# Designing a nanobody against a Flavobacteriaceae pathogenicity island protein

Target, a pathogenicity island protein from Flavobacteriaceae: MYKITAKDIKQFLFNEDNGFLIKYHTMDGIDLVLLDKLYDILEELKMDWKYKENVPKDILHYLMTVVPGLYHDLELYKDDEETYYIYNELIYNLSIAIEMCLNPDINDPHYNTPLKELGD

Starting nanobody, numbered sequentially along the chain: QVKLEESGGGSVQTGGSLRLTCAASGRTFIVAAMGWFRQAPGKEREFVSGINLLGTKTGYADSVKGRFTISRDNAKNTVDLQMNSLKPEDTAIYYCAAASGVKLTSLISDYAYWGQGTQVTVSS

Modelled complex:
């Protein structure tokens, strides 16, 4: 079966036409369809990594770019207060999901909570 | 992943009322702008009403202003369309839709996910 690669994540985030971070940077906002797909990617990685002590450095590199990239350009949306508020919450919740995707403690009471539901 | 399920459709006489409910699941999309569209036989699907997350902005097609009211209950993850003073020309399949973004929009191309639709029939 197909496994997610660093190349897939790079293309998802940075494709010049419809990349998740590219749309955000060019003022198309956080695309909620792409955000949903990002959570699916994170769920698959979390499942693949559940019993592993090491994760691919190249995938981790790209995951670590997401929240800083979103936060850095958040000020570009400041003129729309509702959008700014919503984006701040989405970015915060995504930061929790990425951290939990990498959580080595499989006995954490939240370990099996779907990543989309963390932050409720 | 994201599911939109309409309910509340049915048949009513002219001047009657119906309340449509759209139940949304998938937490990423509870913040989406939400809309109602309708499609009458032989016609294109058209915007009826829309609402942003906080309910601070709502939109209505001219043909339904003053008769229809959109609301959302974020605790229940539902969006309602209260339809009053119904007319035969309101007869259509009504669709709930979730936008790909958080801003209110009347453009059908901005809506990424759709429910199956619920029939509303208004008789003379």
């Amino acid at each position: 079966m197909y496994k997610i690669t660093a190349k897939d994540i790079k293309q998802f985030l940075f494709n010049e036409d419809n990349g998740f971070l590219i749309k955000y940077h060019t003022m198309d906002g956080i695309d909620l369809v792409l955000l949903d797909k990002l959570y699916d990617i994170l769920e698959e990685l979390k499942m693949d990594w559940k019993y592993k002590e090491n994760v691919p450095k190249d995938i981790l590199h790209y995951l670590m770019t997401v929240v800083p990239g979103l936060y850095h350009d958040l000020e570009l949306y400041k003129d729309d207060e509702e959008t700014y508020y919503i984006y701040n919450e989405l970015i915060y919740n995504l930061s929790i999901a990425i951290e939990m995707c990498l959580n080595p403690d499989i006995n954490d009471p939240h370990y099996n909570t779907p990543l989309k539901e963390l932050g409720d | 992943q994201v599911k939109l399920e309409e309910s509340g459709g049915g048949s009513v006489q002219t001047g009657g009322s119906l309340r449509l409910t759209c139940a949304a699941s998938g937490r990423t999309f509870i913040v989406a702008a939400m809309g109602w569209f309708r499609q009458a036989p032989g016609k294109e699907r058209e915007f009826v009403s829309g609402i942003n997350l906080l309910g601070t902005k709502t939109g209505y097609a001219d043909s339904v202003k003053g008769r229809f009211t959109i609301s959302r209950d974020n605790a229940k993850n539902t969006v309602d369309l209260q339809m009053n003073s119904l007319k035969p020309e309101d007869t259509a399949i009504y669709y709930c839709a979730a936008a790909s973004g958080v801003k209110l929009t009347s453009l059908i191309s901005d809506y990424a996910y759709w429910g199956q639709g619920t029939q509303v029939t208004v008789s003379s």

Every structure and outcome here comes from computer prediction, with nothing measured in the laboratory.

## Design 1

What happens on changing the binder's CDR1 threonine 28 to lysine?

Result: The substitution is expected to hurt. Thr28 rests against target Leu32, Leu35 and Asp36, whereas the lysine design has no reliable placement. A long, charged side chain may fit this partly hydrophobic spot poorly. The starting sequence remains the baseline.

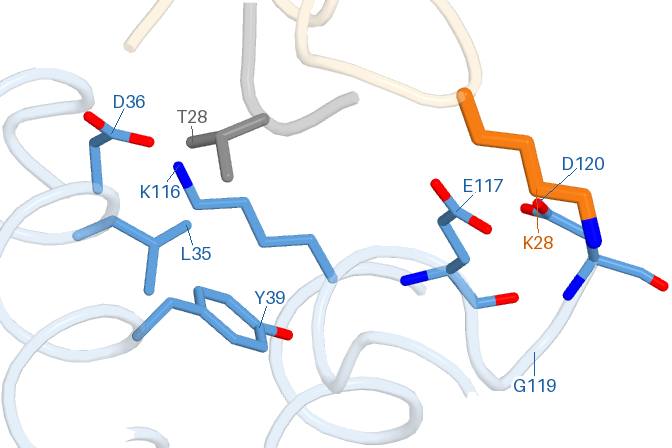
Threonine 28 to lysine near target Leu35, Asp36 and Tyr39, with the old side chain gray, the new one orange and target residues blue. In every panel, a dashed line is a polar contact in that particular model; a bond that most other predictions lack is treated as absent in the text.

## Design 2

How does the binder fare with leucine 54 to histidine in CDR2, plus alanine 99 to phenylalanine and lysine 103 to arginine in CDR3?

Result: It scores below the baseline. Originally, Leu54 contacts target Glu82, Ala99 grazes target Leu32, and Lys103 forms a salt bridge with target Asp80. The new binding arrangement is uncertain, and no single substitution can be blamed.

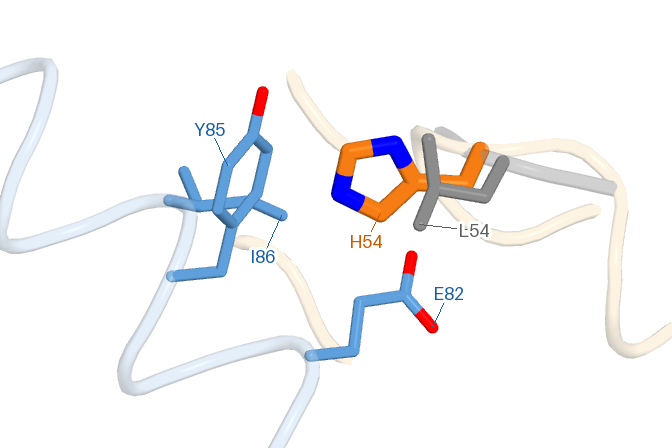
Leucine 54 to histidine, with target Glu82, Tyr85 and Ile86.

## Design 3

What follows from changing CDR1 arginine 27 to isoleucine?

Result: This is predicted to destabilize the complex. Arg27 lies along target Lys116 and Glu117 and forms a salt bridge with target Asp120. Isoleucine lacks that reach and charge, which may explain why no dependable pose emerges.

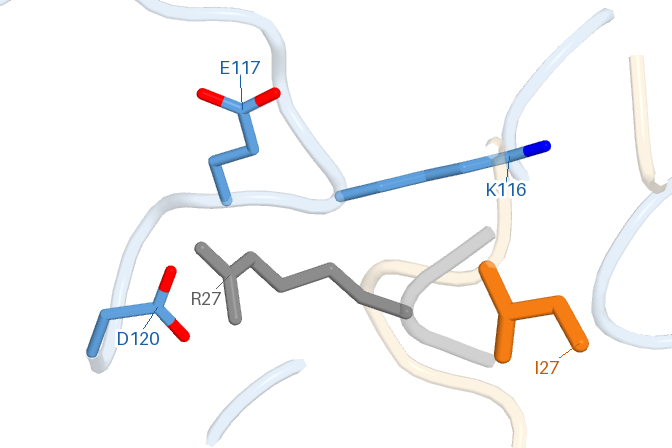
Arginine 27 to isoleucine, with target Lys116, Glu117 and Asp120.

## Design 4

What is the effect of serine 100 to lysine in CDR3?

Result: The design scores below the baseline, which stays unchanged. Ser100 makes a backbone-to-backbone hydrogen bond with target Leu32. Lysine could in principle keep it, but its pose is too uncertain to explain the loss.

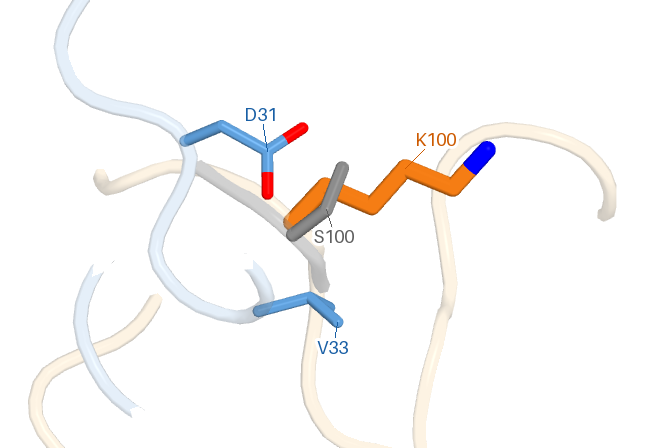
Serine 100 to lysine, with target Asp31 and Val33.

## Design 5

How does glycine 26 to asparagine in CDR1 affect the complex?

Result: It is predicted to stabilize it greatly and becomes the baseline. Gly26 has no lasting contact, while Asn26 hydrogen-bonds to target Asp36, plausibly because its amide suits that carboxylate. Binder Tyr113 also meets target Val33, and binder Thr28 leaves target Leu32.

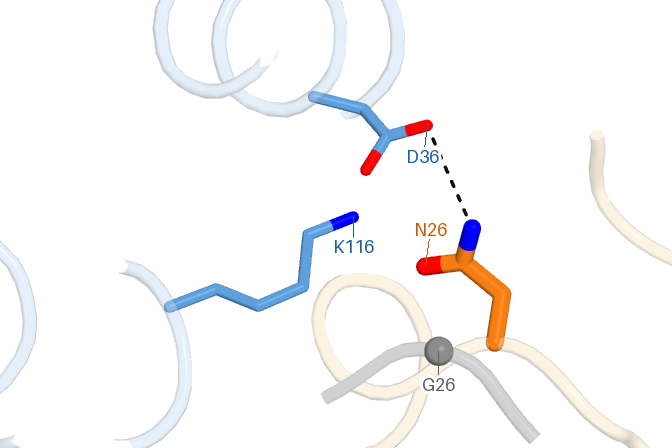
Glycine 26 to asparagine, with target Asp36 and Lys116.

## Design 6

What about valine 102 to histidine in CDR3?

Result: Histidine is expected to hurt and is dropped. Like valine, it sits against target Thr83, Ile86 and Tyr87, and it adds a hydrogen bond to Thr83. However, CDR1 loses contacts with target Val33, Leu35 and Asp36, so the larger ring may disturb the fit elsewhere.

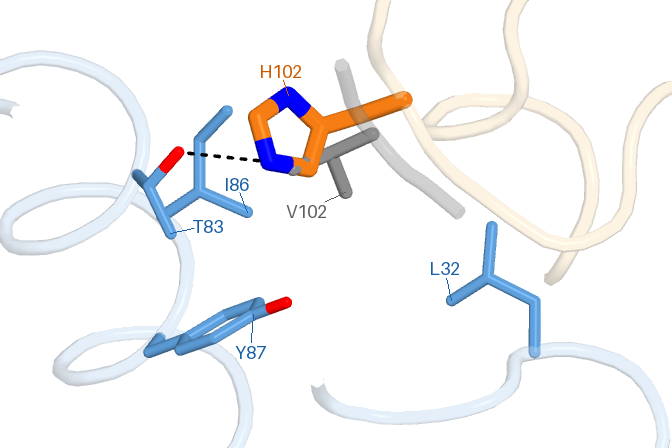
Valine 102 to histidine, with target Thr83, Ile86 and Tyr87.

## Design 7

Where does leucine 53 to lysine in CDR2 leave the design?

Result: It scores above the baseline and replaces it. Both side chains lie against target Ile86. Binder Arg27 picks up contact with target Glu117, while binder Tyr113 leaves target Val33. Lysine's charge may suit nearby target Glu82, though no salt bridge appears.

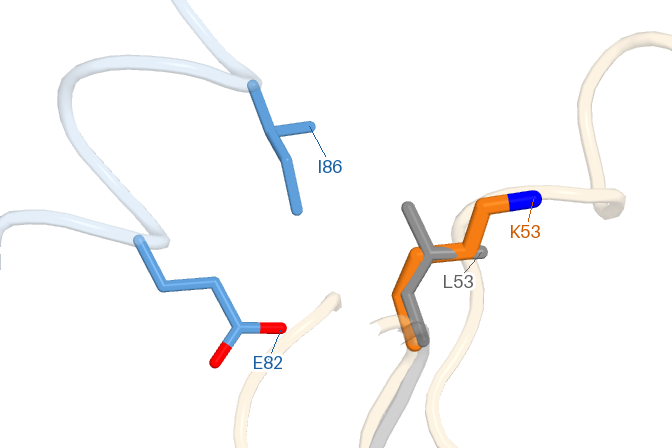
Leucine 53 to lysine, with target Glu82 and Ile86.

## Design 8

What comes of changing the neighboring leucine 54 to serine?

Result: Serine is expected to help and is carried forward. It keeps the backbone hydrogen bond to target Glu82 and trades leucine's packing for a second hydrogen bond, probably a better match for an acid. The backbones of binder Lys53 and Gln1 also gain bonds to target Glu82 and Asp36, respectively.

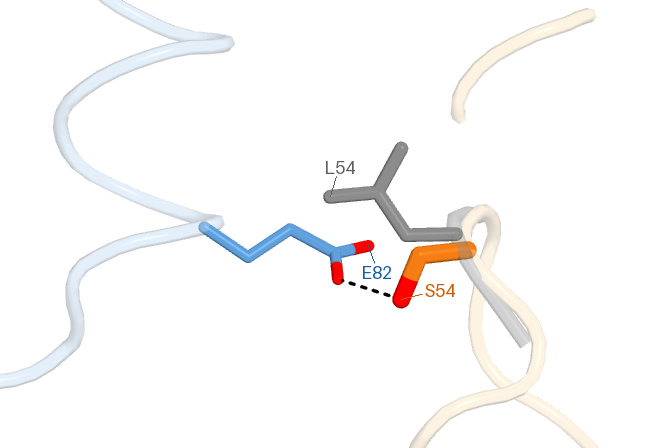
Leucine 54 to serine, with target Glu82.

## Design 9

How do arginine 27 to aspartate, serine 54 to alanine and lysine 103 to tyrosine act together on the three binder loops?

Result: The design scores far below the baseline, with no trustworthy pose. The substitutions remove the charge that pairs with target Asp120, the hydroxyl that bonds to target Glu82, and a lysine that now only brushes target Asp80 and Thr83. Their separate effects cannot be read from this design.

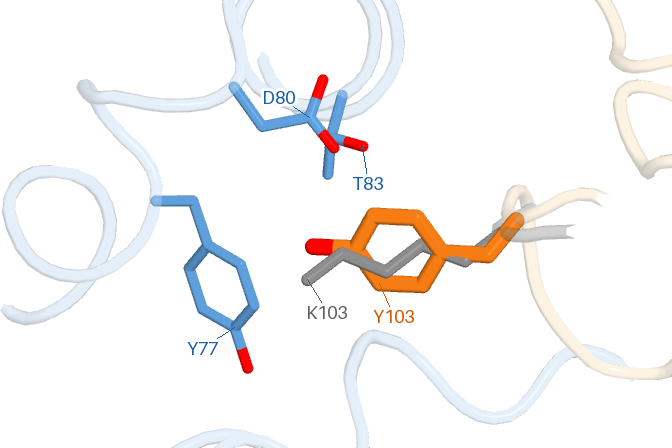
Lysine 103 to tyrosine, with target Tyr77, Asp80 and Thr83.

## Design 10

What happens with alanine 33 to valine in CDR1, alongside serine 100 to arginine and tyrosine 113 to glycine in CDR3?

Result: The combination is predicted to stabilize the complex and becomes the baseline. Arg100 keeps the backbone bond to target Leu32, packs against target Asp31 and Val33, and forms a salt bridge with that aspartate, despite approaching the positive target Lys23. Gly113 gives up the tyrosine's intermittent contact with target Val33, and binder position 33 makes no stable contact either way.

Binder Asn26 also gains a hydrogen bond to target Lys116, and binder Phe29 reaches target Asp36. Arg100 is a tempting explanation, but it is never tested alone, and the similarly charged lysine scores lower in design 4.

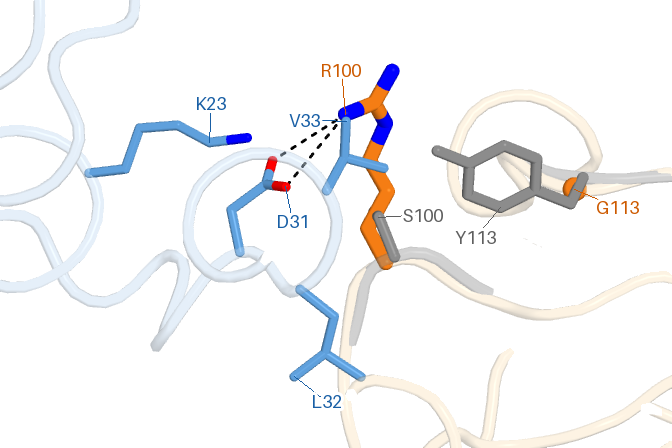
Serine 100 to arginine and tyrosine 113 to glycine, with target Lys23, Asp31, Leu32 and Val33.

## Design 11

How does the binder respond to arginine 27 to glycine in CDR1?

Result: A large destabilization is predicted. Glycine hardly reaches target Lys116 and loses the contacts with target Glu117 and Asp120. Binder Asn26 and Thr28 lose hydrogen bonds too, suggesting that arginine steadies the loop.

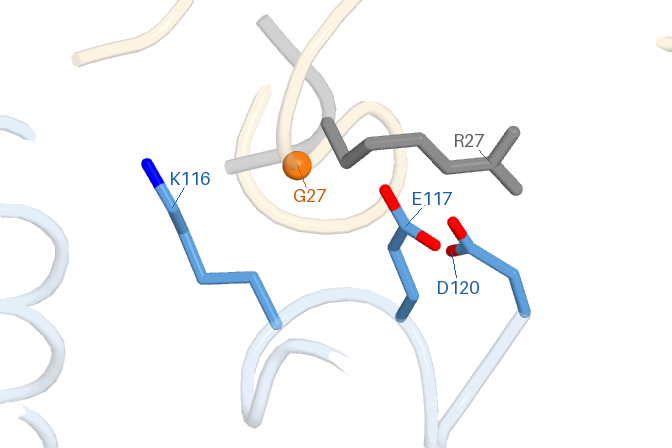
Arginine 27 to glycine, with target Lys116, Glu117 and Asp120.

## Design 12

And arginine 27 to aspartate on its own?

Result: This is expected to hurt badly. Aspartate merely skims target Lys116, and its charge probably clashes with target Glu117 and Asp120. Binder Gln1 and Asn26 lose their hydrogen bonds, although binder Ile30 and Asn52 gain packing. This substitution could thus account for the loss in design 9.

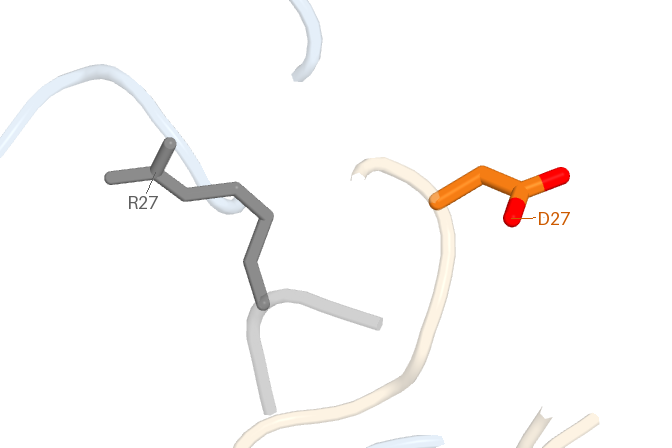
Arginine 27 to aspartate, with no target residue close enough to be drawn.

## Design 13

What does threonine 28 to tyrosine do in CDR1?

Result: The design scores below the baseline. Thr28 here touches target Leu35 and Asp36 and hydrogen-bonds to the latter. Tyrosine reaches target Tyr39 but gives up Leu35 and that bond. Binder Asn26 and Arg27 also lose contacts, perhaps because the ring crowds the loop.

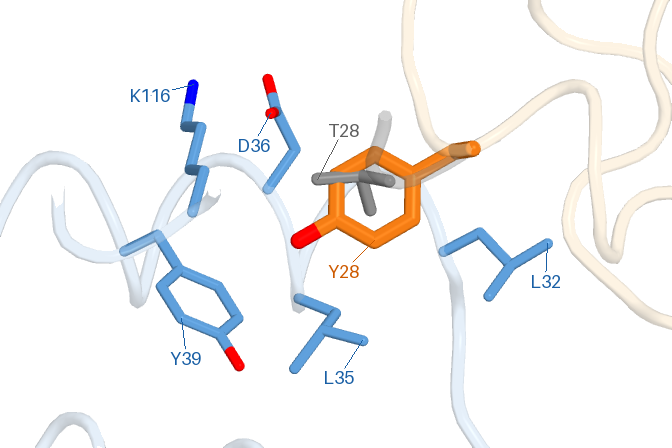
Threonine 28 to tyrosine, with target Leu35, Asp36 and Tyr39.

## Design 14

What is the outcome of lysine 53 to asparagine in CDR2?

Result: It is predicted to destabilize the complex severely. The backbone bond to target Glu82 and the packing on target Ile86 vanish, leaving a faint touch on target Leu32 as the binder shifts. Leucine and lysine both offer a hydrocarbon stretch to Ile86, which short, polar asparagine presumably cannot replace.

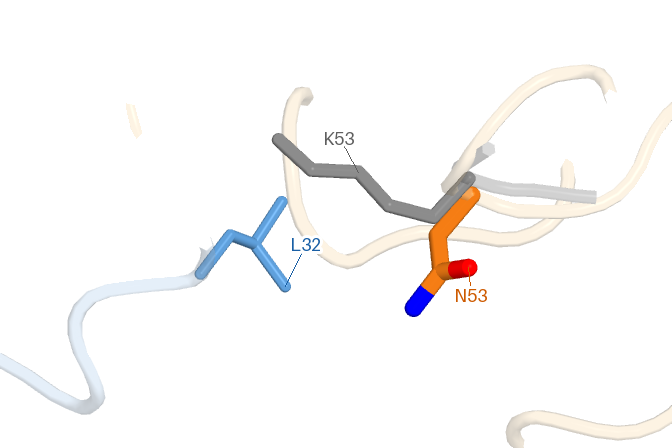
Lysine 53 to asparagine, with target Leu32.

## Design 15

How does CDR1 take threonine 28 to proline?

Result: The design scores about level with the baseline, which is retained. Proline preserves the packing on target Leu35 and Asp36 without threonine's hydrogen bond. Binder Asn26 loses its bonds and Arg27 its salt bridge, but Arg27 now bonds to the backbone of target Glu117, Leu118 and Asp120, possibly compensating.

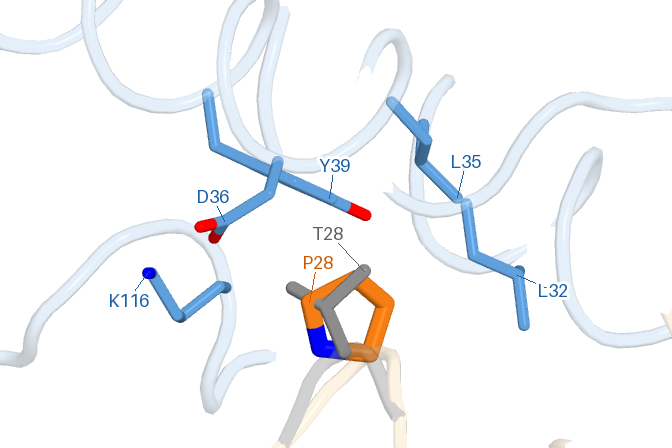
Threonine 28 to proline, with target Leu35 and Asp36.

## Design 16

What results from arginine 27 to tryptophan in CDR1?

Result: Tryptophan scores far below the baseline. It lies against target Tyr39 and Lys116 but abandons target Glu117 and Asp120, and binder Gln1 and Asn26 lose their hydrogen bonds. Bulk apparently cannot stand in for arginine's charged, hydrogen-bonding tip.

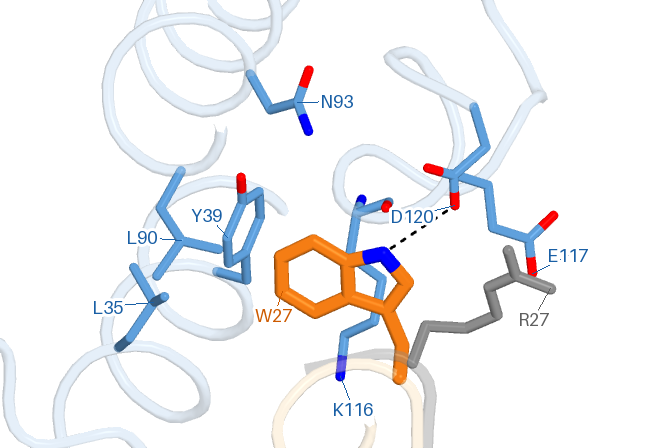
Arginine 27 to tryptophan, with target Tyr39, Lys116, Glu117 and Asp120.

## Design 17

How does threonine 28 to phenylalanine in CDR1 compare?

Result: It is expected to hurt and is not kept. The ring touches target Leu35, Asp36, Tyr39 and Lys116 but cannot make threonine's hydrogen bond. Binder Asn26 loses its bonds, and Arg27 leaves target Glu117 while gaining a bond to the Lys116 backbone. As with lysine and tyrosine, size is the likely problem.

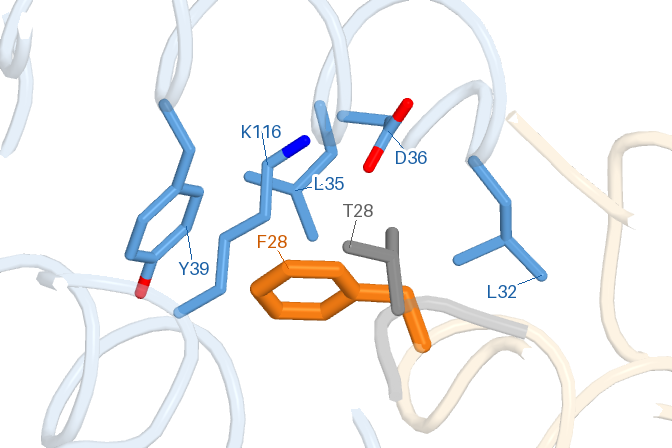
Threonine 28 to phenylalanine, with target Leu35, Asp36, Tyr39 and Lys116.

## The best design

Design 10 is best overall, scoring far above the start with a confidently predicted interface. It carries the substitutions to Asn26, Val33, Lys53, Ser54, Arg100 and Gly113.

Final sequence: QVKLEESGGGSVQTGGSLRLTCAASNRTFIVAVMGWFRQAPGKEREFVSGINKSGTKTGYADSVKGRFTISRDNAKNTVDLQMNSLKPEDTAIYYCAAARGVKLTSLISDYAGWGQGTQVTVSS

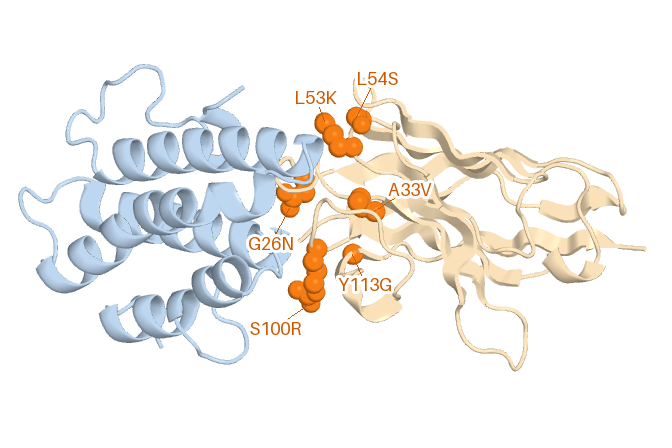
The whole final complex, with the target pale blue, the binder pale orange and the side chains that differ from the start as orange spheres.

## What this target wants

The predictions favor hydrogen-bond donors and selected positive charges facing the target's acids, around a hydrophobic center. In CDR1, they favor Arg27 toward target Asp120, Asn26 toward target Asp36, and a compact threonine or proline at 28. Binder Phe29, Val31 and Val102 cover the center, formed by target Leu32, Val33, Ile86, Tyr87 and Leu90, though only Val102 is varied.

In CDR2, the predictions favor Lys53, whose hydrocarbon stretch covers target Ile86, and the small, polar Ser54, which joins binder Asn52 in bonding to target Glu82. In CDR3, Arg100 pairs with target Asp31, but it is supported only as part of a combination.

The predictions argue against replacing binder Arg27, and against large side chains at 28, asparagine at 53, histidine at 102 and, in the starting context, lysine at 100. An added contact is not necessarily favored when it costs others across the interface.